The target is a bacterial transcriptional repressor.

Target sequence: MTMKKMSQNYRITKQRQKILELLTNTREHPTADQIYKKFKGKFPRLSLGTVYRNLRILKEQGQIWELDFGTGLSHFDAVVHSHYHFICKNCRKIYDIRIPSIKELDDRVRTLTGFRIYSHRLEFFGLCDACNARQIVR

Starting minibinder sequence: MKIEKIEKLIKFYLKQLEFAKKLFPRIEDENDEEIDEIEKKLNEEDYEVYKEFLYSYYMSGLSPEEYKERRKEVFLIRLENILNSQ

Predicted starting complex, target first:
Amino acid sequence: MTMKKMSQNYRITKQRQKILELLTNTREHPTADQIYKKFKGKFPRLSLGTVYRNLRILKEQGQIWELDFGTGLSHFDAVVHSHYHFICKNCRKIYDIRIPSIKELDDRVRTLTGFRIYSHRLEFFGLCDACNARQIVR
Amino acid sequence: MKIEKIEKLIKFYLKQLEFAKKLFPRIEDENDEEIDEIEKKLNEEDYEVYKEFLYSYYMSGLSPEEYKERRKEVFLIRLENILNSQ
């Protein structure tokens, strides 16, 4: 194994840092294409391929969530947001559930299994208020 | 028509394999500049296939060899569905 291979594994490029900053500072859950369009003006040489590569690296490092619920189009959110997500099955909008991460879930799983738990992810599915109101009238 | 759907499917699959051949060596070498240069030269038709390649590869977690095998499986399933449709 060469020194070059060892040094390649966890380097963060400037572009990757900016993508993570965008996701950390937004309340929206952008797609890769939306991230790309947002950064074209700041990084004229940025490609969509580089956006996807950096998203994969950030996901593998546990710094972002990929939210894909059967639409064929992934949305992304930063892990440092201490909240969960709700997905409306009718309009497909993704909402933040602003509840702090429930550490007790990790503790309960650790107690039951003996596993070392680093994190968890939780999504809720249903109808948002607008879509629920439309269903009730029917 | 079935024939037109099959032709589009074949064209799409062959283009995915072409991207795999061009891009995987550069992805393994972490050569973002060469990948960016390839993307810049794509025409509109190829760019749409390229976007699907990016999604299918990077978000799947597959190795390059697993990606190629998965594309073959998907192609055969879609072909069978076309052949079995009314």

Every structure and binding outcome described here was computed rather than measured.

The first design, Tyr58→Thr in the binder, brought no predicted change in binding from the start. Tyr58, on helix 3, had rested against the target's Tyr52, Arg53 and Arg56, and threonine no longer reached Arg53. New contacts, including a salt bridge from binder Glu28 to target Arg56, may have compensated. The starting design was kept.

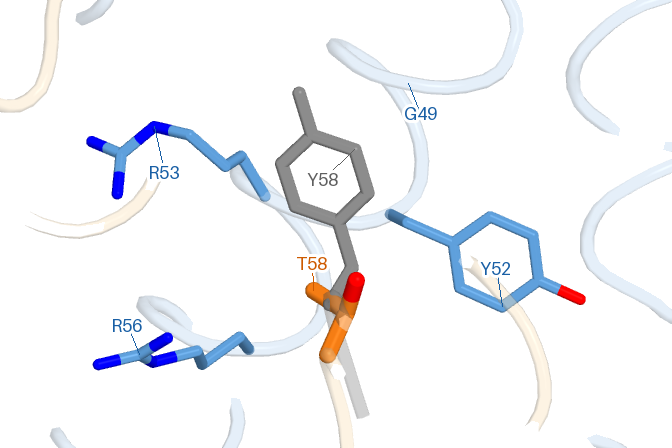
Tyr58→Thr near target Tyr52, Arg53 and Arg56, with the old side chain gray, the new one orange and target residues blue. Here and below, any dashes link polar atoms that lie close in one sampled model; the text counts only contacts that most of the models share.

For Glu39→Leu/Leu54→Ile, predicted binding was lower. Glu39, on helix 2, had hydrogen-bonded to the backbone of target Leu48 and Gly49, which a leucine side chain cannot do. Leu54, on helix 3, had lain against those residues and target Tyr52. The variant could not be placed reliably, and either change might have been responsible.

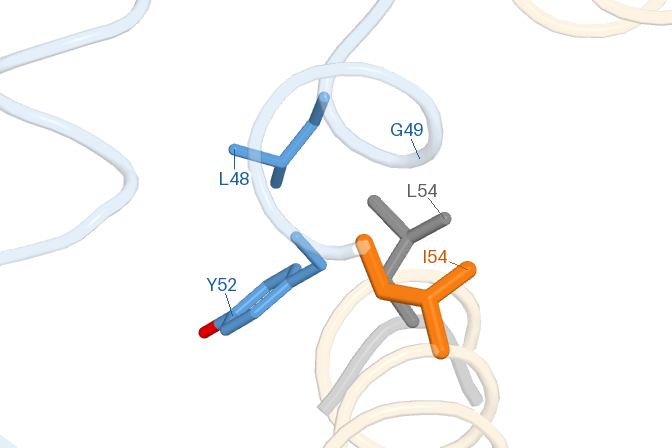
Leu54→Ile beside target Leu48, Gly49 and Tyr52.

The Glu30→Trp/Glu39→Ser changes were neutral for modelled binding and were not kept. Loop residue 30 traded a salt bridge to target Arg53 for contacts with target Gln8, Ile12 and Thr50, while the short Ser39 lost the glutamate's hydrogen bonds. Gains and losses may have cancelled.

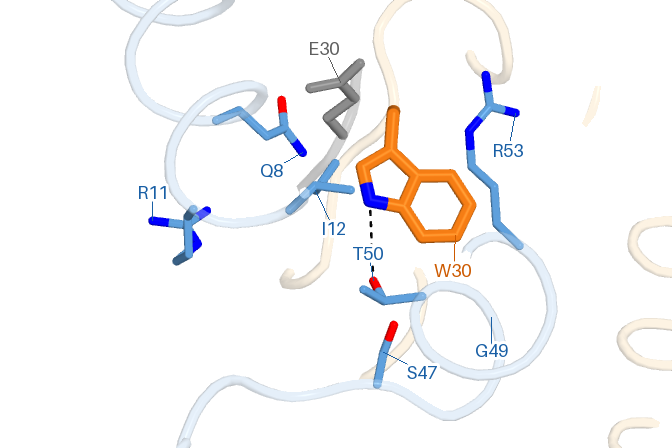
Glu30→Trp with target Gln8, Ile12, Thr50 and Arg53.

Leu54→Asn was predicted to bind more loosely than the starting design, and its position on the target was uncertain. Leucine had covered target Leu48, Gly49 and Tyr52, a largely nonpolar patch that a polar amide presumably suited poorly.

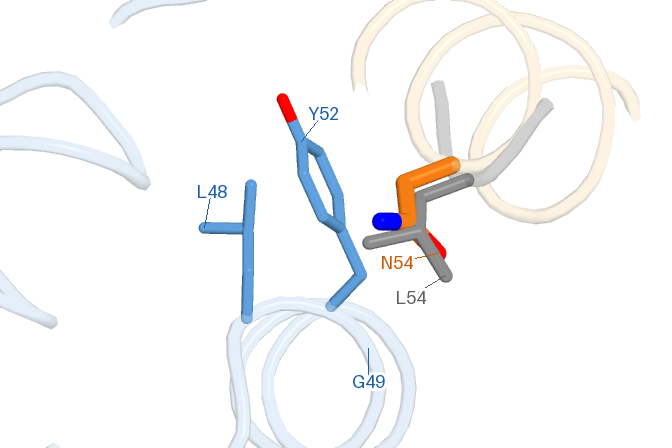
Leu54→Asn beside target Leu48, Gly49 and Tyr52.

The computed outcome of Tyr55→Thr/Tyr57→Glu was a less stable complex. On helix 3, Tyr55 had leaned on target Tyr52, while Tyr57 only grazed target Arg56. Removing the rings may have cost packing, but no dependable model emerged to show how.

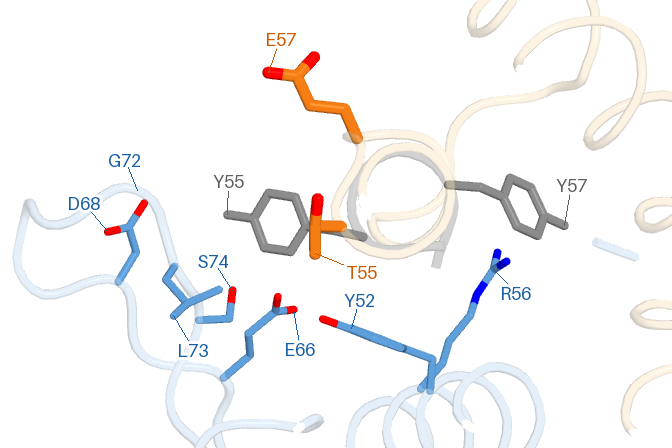
Tyr55→Thr/Tyr57→Glu with target Tyr52, Arg56 and Ser74.

Against the target, the Tyr50→Gln form was predicted to perform far worse than the starting design, with no clear binding arrangement. Tyr50 had only brushed target Gly49, so its contacts did not explain the loss. The ring may have supported helix 3 within the binder.

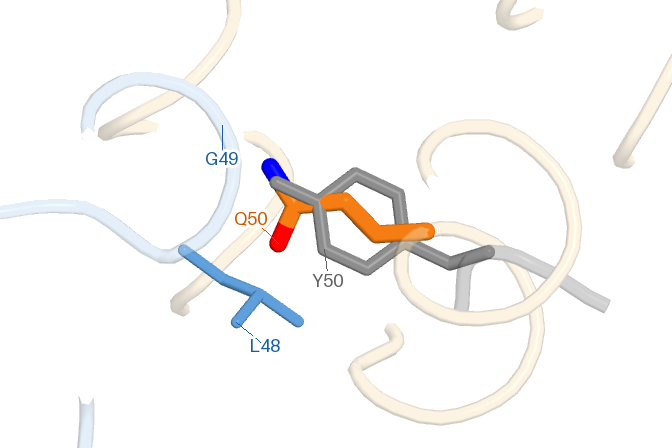
Tyr50→Gln near target Leu48 and Gly49.

Asp32→Glu/Glu52→Tyr was a large predicted improvement on the start. Asp32, on helix 2, had formed a salt bridge with target Arg53. Glutamate, one carbon longer, instead paired with target Arg11, lay against Ile12 and hydrogen-bonded to Thr50. Binder residue 52, on helix 3, made no lasting target contact before or after. The extra reach was a plausible cause, but neither change was tested alone. Both were carried forward.

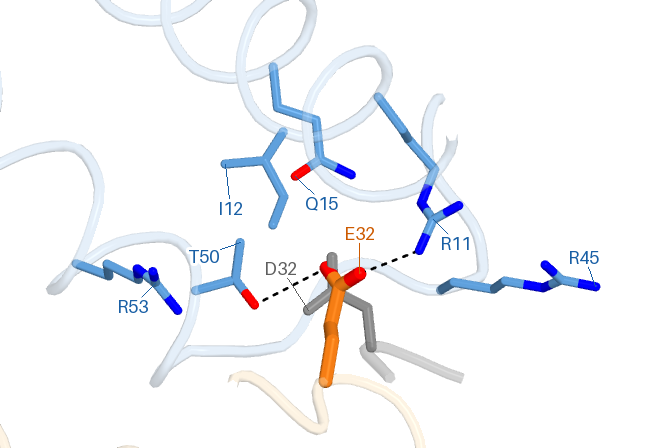
Asp32→Glu with target Arg11, Ile12, Thr50 and Arg53.

For Leu54→Phe, modelled binding was far lower than for the new best design so far. The ring met the same target residues as leucine had, but binder Glu39 lost its packing with target Ser47 and Leu48 and its hydrogen bond to Gly49, engaging target Tyr36 instead. The added bulk may have displaced this neighbor.

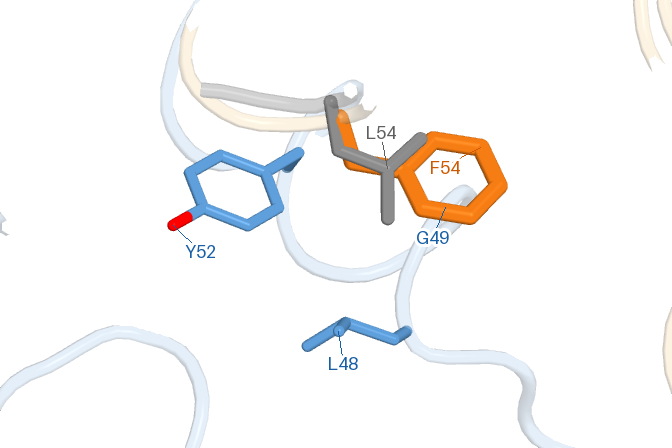
Leu54→Phe beside target Leu48, Gly49 and Tyr52.

The Leu54→Pro change greatly hurt predicted binding and left no trustworthy model of the complex. Proline lacks both leucine's reach and the backbone NH that a helix uses, so it probably distorted helix 3 while uncovering the patch around target Leu48.

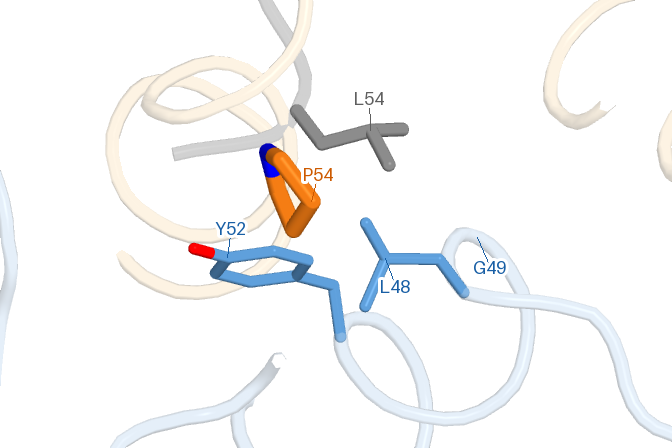
Leu54→Pro, laid onto the earlier design's pose, with target Leu48, Gly49 and Tyr52.

Tyr47→Phe/Lys51→Tyr was expected to bind far more loosely than the best design so far. On helix 3, Tyr47 had skimmed target Asp33, Tyr36 and Leu48, and Lys51 had rested on that same leucine. Losing a hydroxyl and a positive charge near the target's aspartate may have mattered, though the variant's placement was too uncertain to tell.

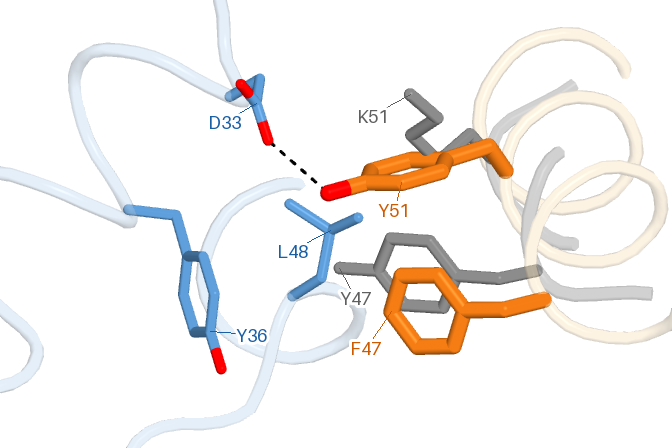
Tyr47→Phe/Lys51→Tyr with target Asp33, Tyr36 and Leu48.

Asp36→Glu/Leu62→Glu destabilized the modelled complex. On helix 2, Glu36 settled against target Arg45 and Ser47, which aspartate had hardly reached, and binder Glu33 gained a salt bridge to target Lys4. Loop residue 62 went from no persistent contact to a glancing one with target Arg56. These added contacts did not explain the decline.

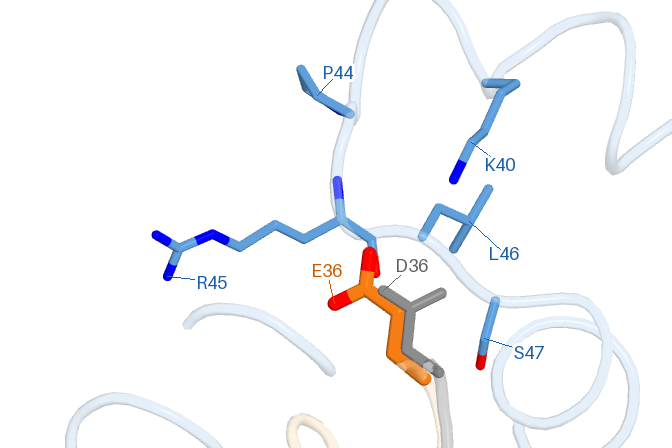
Asp36→Glu with target Lys40, Arg45 and Ser47.

The Asp36→Glu/Met59→Phe form was predicted to perform on a par with the best design so far, and was not kept. Glu36 made the same contacts as in the previous design. On helix 3, Phe59 retained methionine's contacts with target Tyr52, Leu55, Arg56, Glu66 and Phe76, and added target Lys59. This suggested room for a large nonpolar group, and hinted that Leu62→Glu lay behind the previous loss.

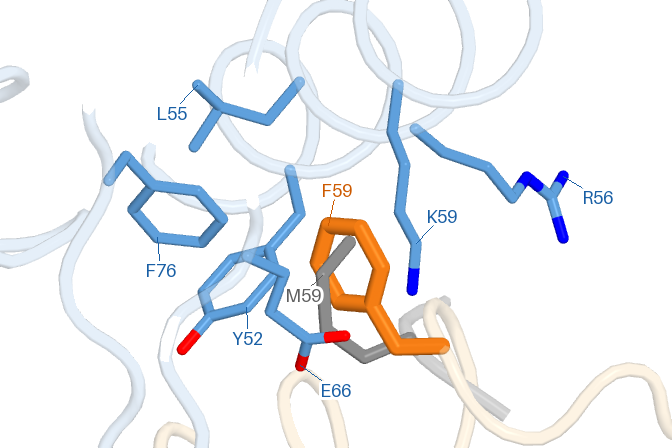
Met59→Phe with target Tyr52, Leu55, Arg56, Lys59, Glu66 and Phe76.

Glu32→Asn/Lys40→Gly was a large predicted regression. The shorter, uncharged Asn32 lost glutamate's hold on target Arg11, Ile12 and Thr50. Binder residue 40 had no stable target contact in either form, but glycine could have loosened helix 2, so both changes may have contributed.

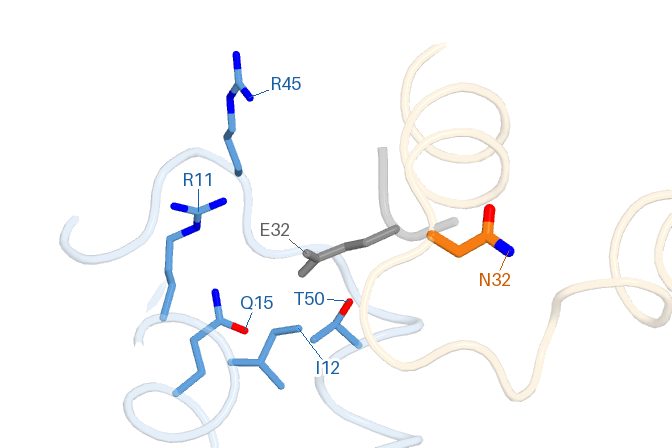
Glu32→Asn with target Arg11, Ile12 and Thr50.

For Tyr55→Asn, predicted binding was higher, and the change was carried forward. Tyrosine had lain across target Tyr52, Asp68, Gly72 and Ser74, with a hydrogen bond to Asp68. Asparagine hydrogen-bonded to target Tyr52 and Ser74 and to the backbone of Gly72 and Ser74. Its compact amide, both donor and acceptor, seemed to suit this junction of loop and strand. Elsewhere, binder Asp36 gained a salt bridge to target Lys40, and binder Tyr47 a hydrogen bond to target Asp33.

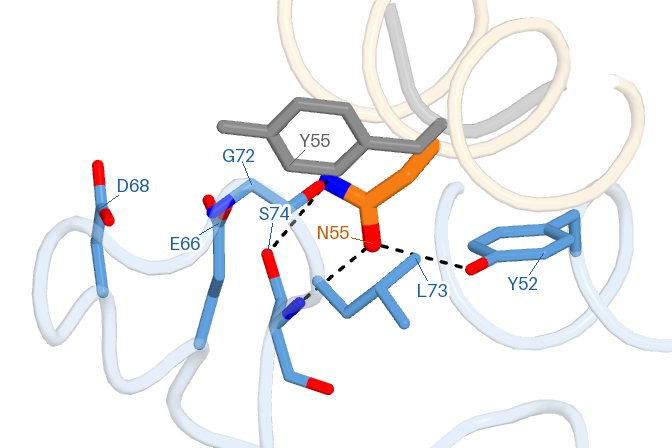
Tyr55→Asn with target Tyr52, Asp68, Gly72 and Ser74.

The Glu33→Leu/Met59→Leu changes severely hurt computed binding. Binder residue 33, on helix 2, lost its salt bridge to target Arg45, and binder Asp36 lost its own to target Lys40. Leu59 touched target Tyr52 but no longer reached Leu55 or Arg56. Either the missing charge or the shorter, branched side chain at 59 could have been at fault.

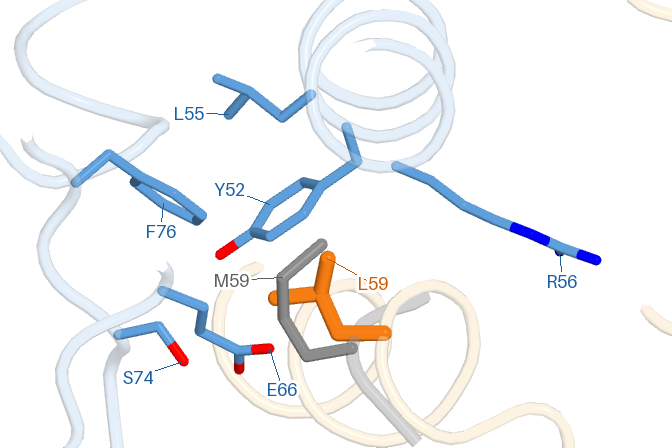
Met59→Leu with target Tyr52, Leu55, Arg56 and Phe76.

Glu30→Met/Tyr67→Trp was predicted to bind more tightly than the best design so far, and both changes were kept. The backbone hydrogen bond of binder residue 30 moved from target Gln8 to Arg53. The backbone of binder Ile27 also engaged that arginine, Glu28 paired with target Arg56, and Ile35 met target Ser47. Binder residue 67, on helix 4, had no regular target contact in either form. The loop may have become better seated, but neither change could be credited alone.

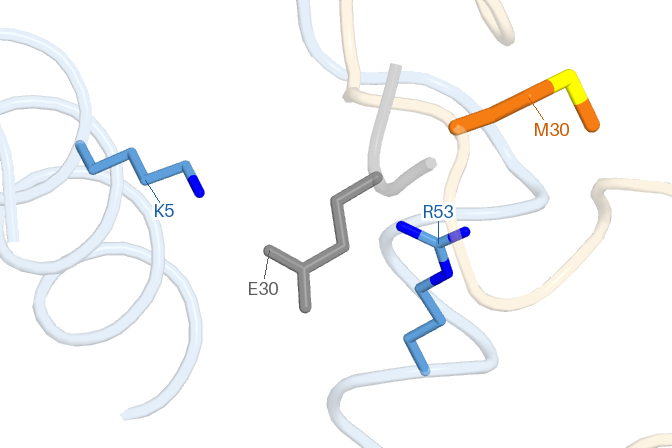
Glu30→Met with target Lys5 and Arg53.

The predicted outcome of Glu39→Asp/Tyr52→Phe was a less stable complex. Asp39 kept the hydrogen bond to the backbone of target Leu48 but lost the one to Gly49, along with glutamate's packing. Binder Tyr52 by now rested against target Gly72 and Leu73, and phenylalanine did likewise. The shortened acid was therefore the likelier cause, though it was not tested alone.

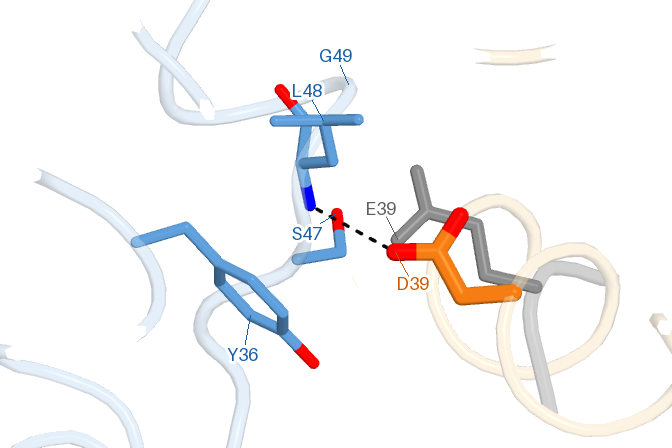
Glu39→Asp with target Ser47, Leu48 and Gly49.

The Glu33→Asp/Tyr50→Thr form performed far worse in the predictions than the best design so far. Binder Asp33 kept glutamate's salt bridge to target Arg11 and added one to Arg45, while binder Thr50 lost tyrosine's contact with target Leu48. Binder Asp36 gained hydrogen bonds, but the loop's bonds to target Arg53 and Arg56 disappeared. Together with Tyr50→Gln, this suggested that the ring mattered, without clearing the other change.

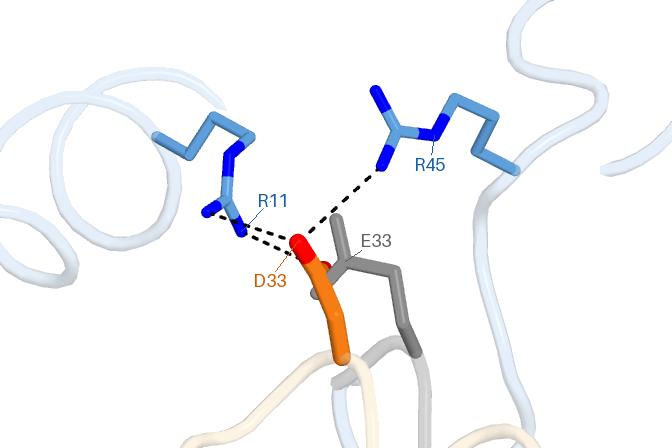
Glu33→Asp with target Arg11 and Arg45.

Asn55→Tyr was a large predicted regression. The restored tyrosine touched target Tyr52 and Ser74 but made none of asparagine's hydrogen bonds. Binder Tyr47 and Tyr50 also lost their packing against target Leu48, suggesting that asparagine helped seat a longer stretch of helix 3.

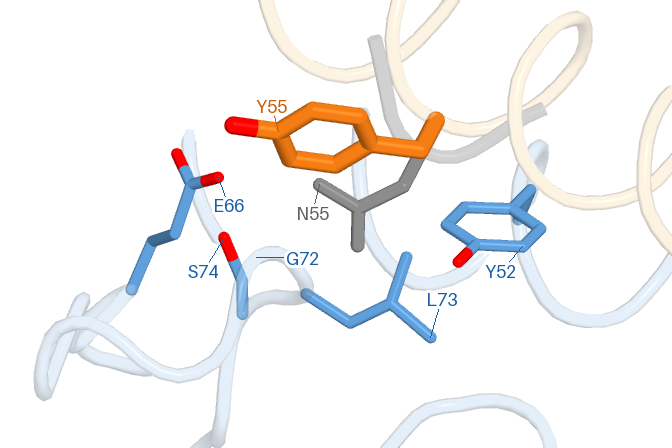
Asn55→Tyr with target Tyr52, Gly72, Leu73 and Ser74.

The best design overall carried Glu30→Met/Asp32→Glu/Glu52→Tyr/Tyr55→Asn/Tyr67→Trp. It was predicted to bind far better than the start, with a confidently modelled interface.

Final sequence: MKIEKIEKLIKFYLKQLEFAKKLFPRIEDMNEEEIDEIEKKLNEEDYEVYKYFLNSYYMSGLSPEEWKERRKEVFLIRLENILNSQ

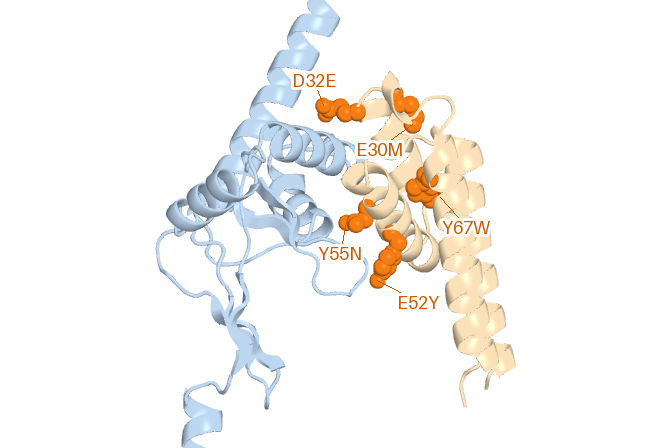
The final complex, with the target pale blue, the binder pale orange and side chains that differ from the start as orange spheres.

The predictions favored a binder whose helix 3 covered the target helix bearing Leu48, Gly49, Tyr52 and Arg56. At binder position 54 they favored leucine over polar, bulkier or helix-breaking replacements. At 55 they favored asparagine, bonded to target Tyr52, Gly72 and Ser74, a preference seen in both directions. Binder Tyr50 appeared important despite its modest contact, and Tyr47 and Lys51 offered polar partners to target Asp33. Position 58 tolerated threonine, while 59 appeared to suit a long or large nonpolar side chain, methionine or phenylalanine.

On helix 2, the predictions favored acids, though this evidence came from paired changes. Binder Glu32, Glu33 and Asp36 faced the target's basic Arg11, Arg45 and Lys40, and binder Glu39 was long enough to reach the backbone of both target Leu48 and Gly49. The binder loop from Ile27 to Met30 added backbone hydrogen bonds to target Arg53 and a salt bridge to Arg56. The changes to avoid, by these predictions, were replacing binder Tyr50, Leu54 or Asn55 and, less certainly, shortening or neutralizing the glutamates at 32, 33 and 39.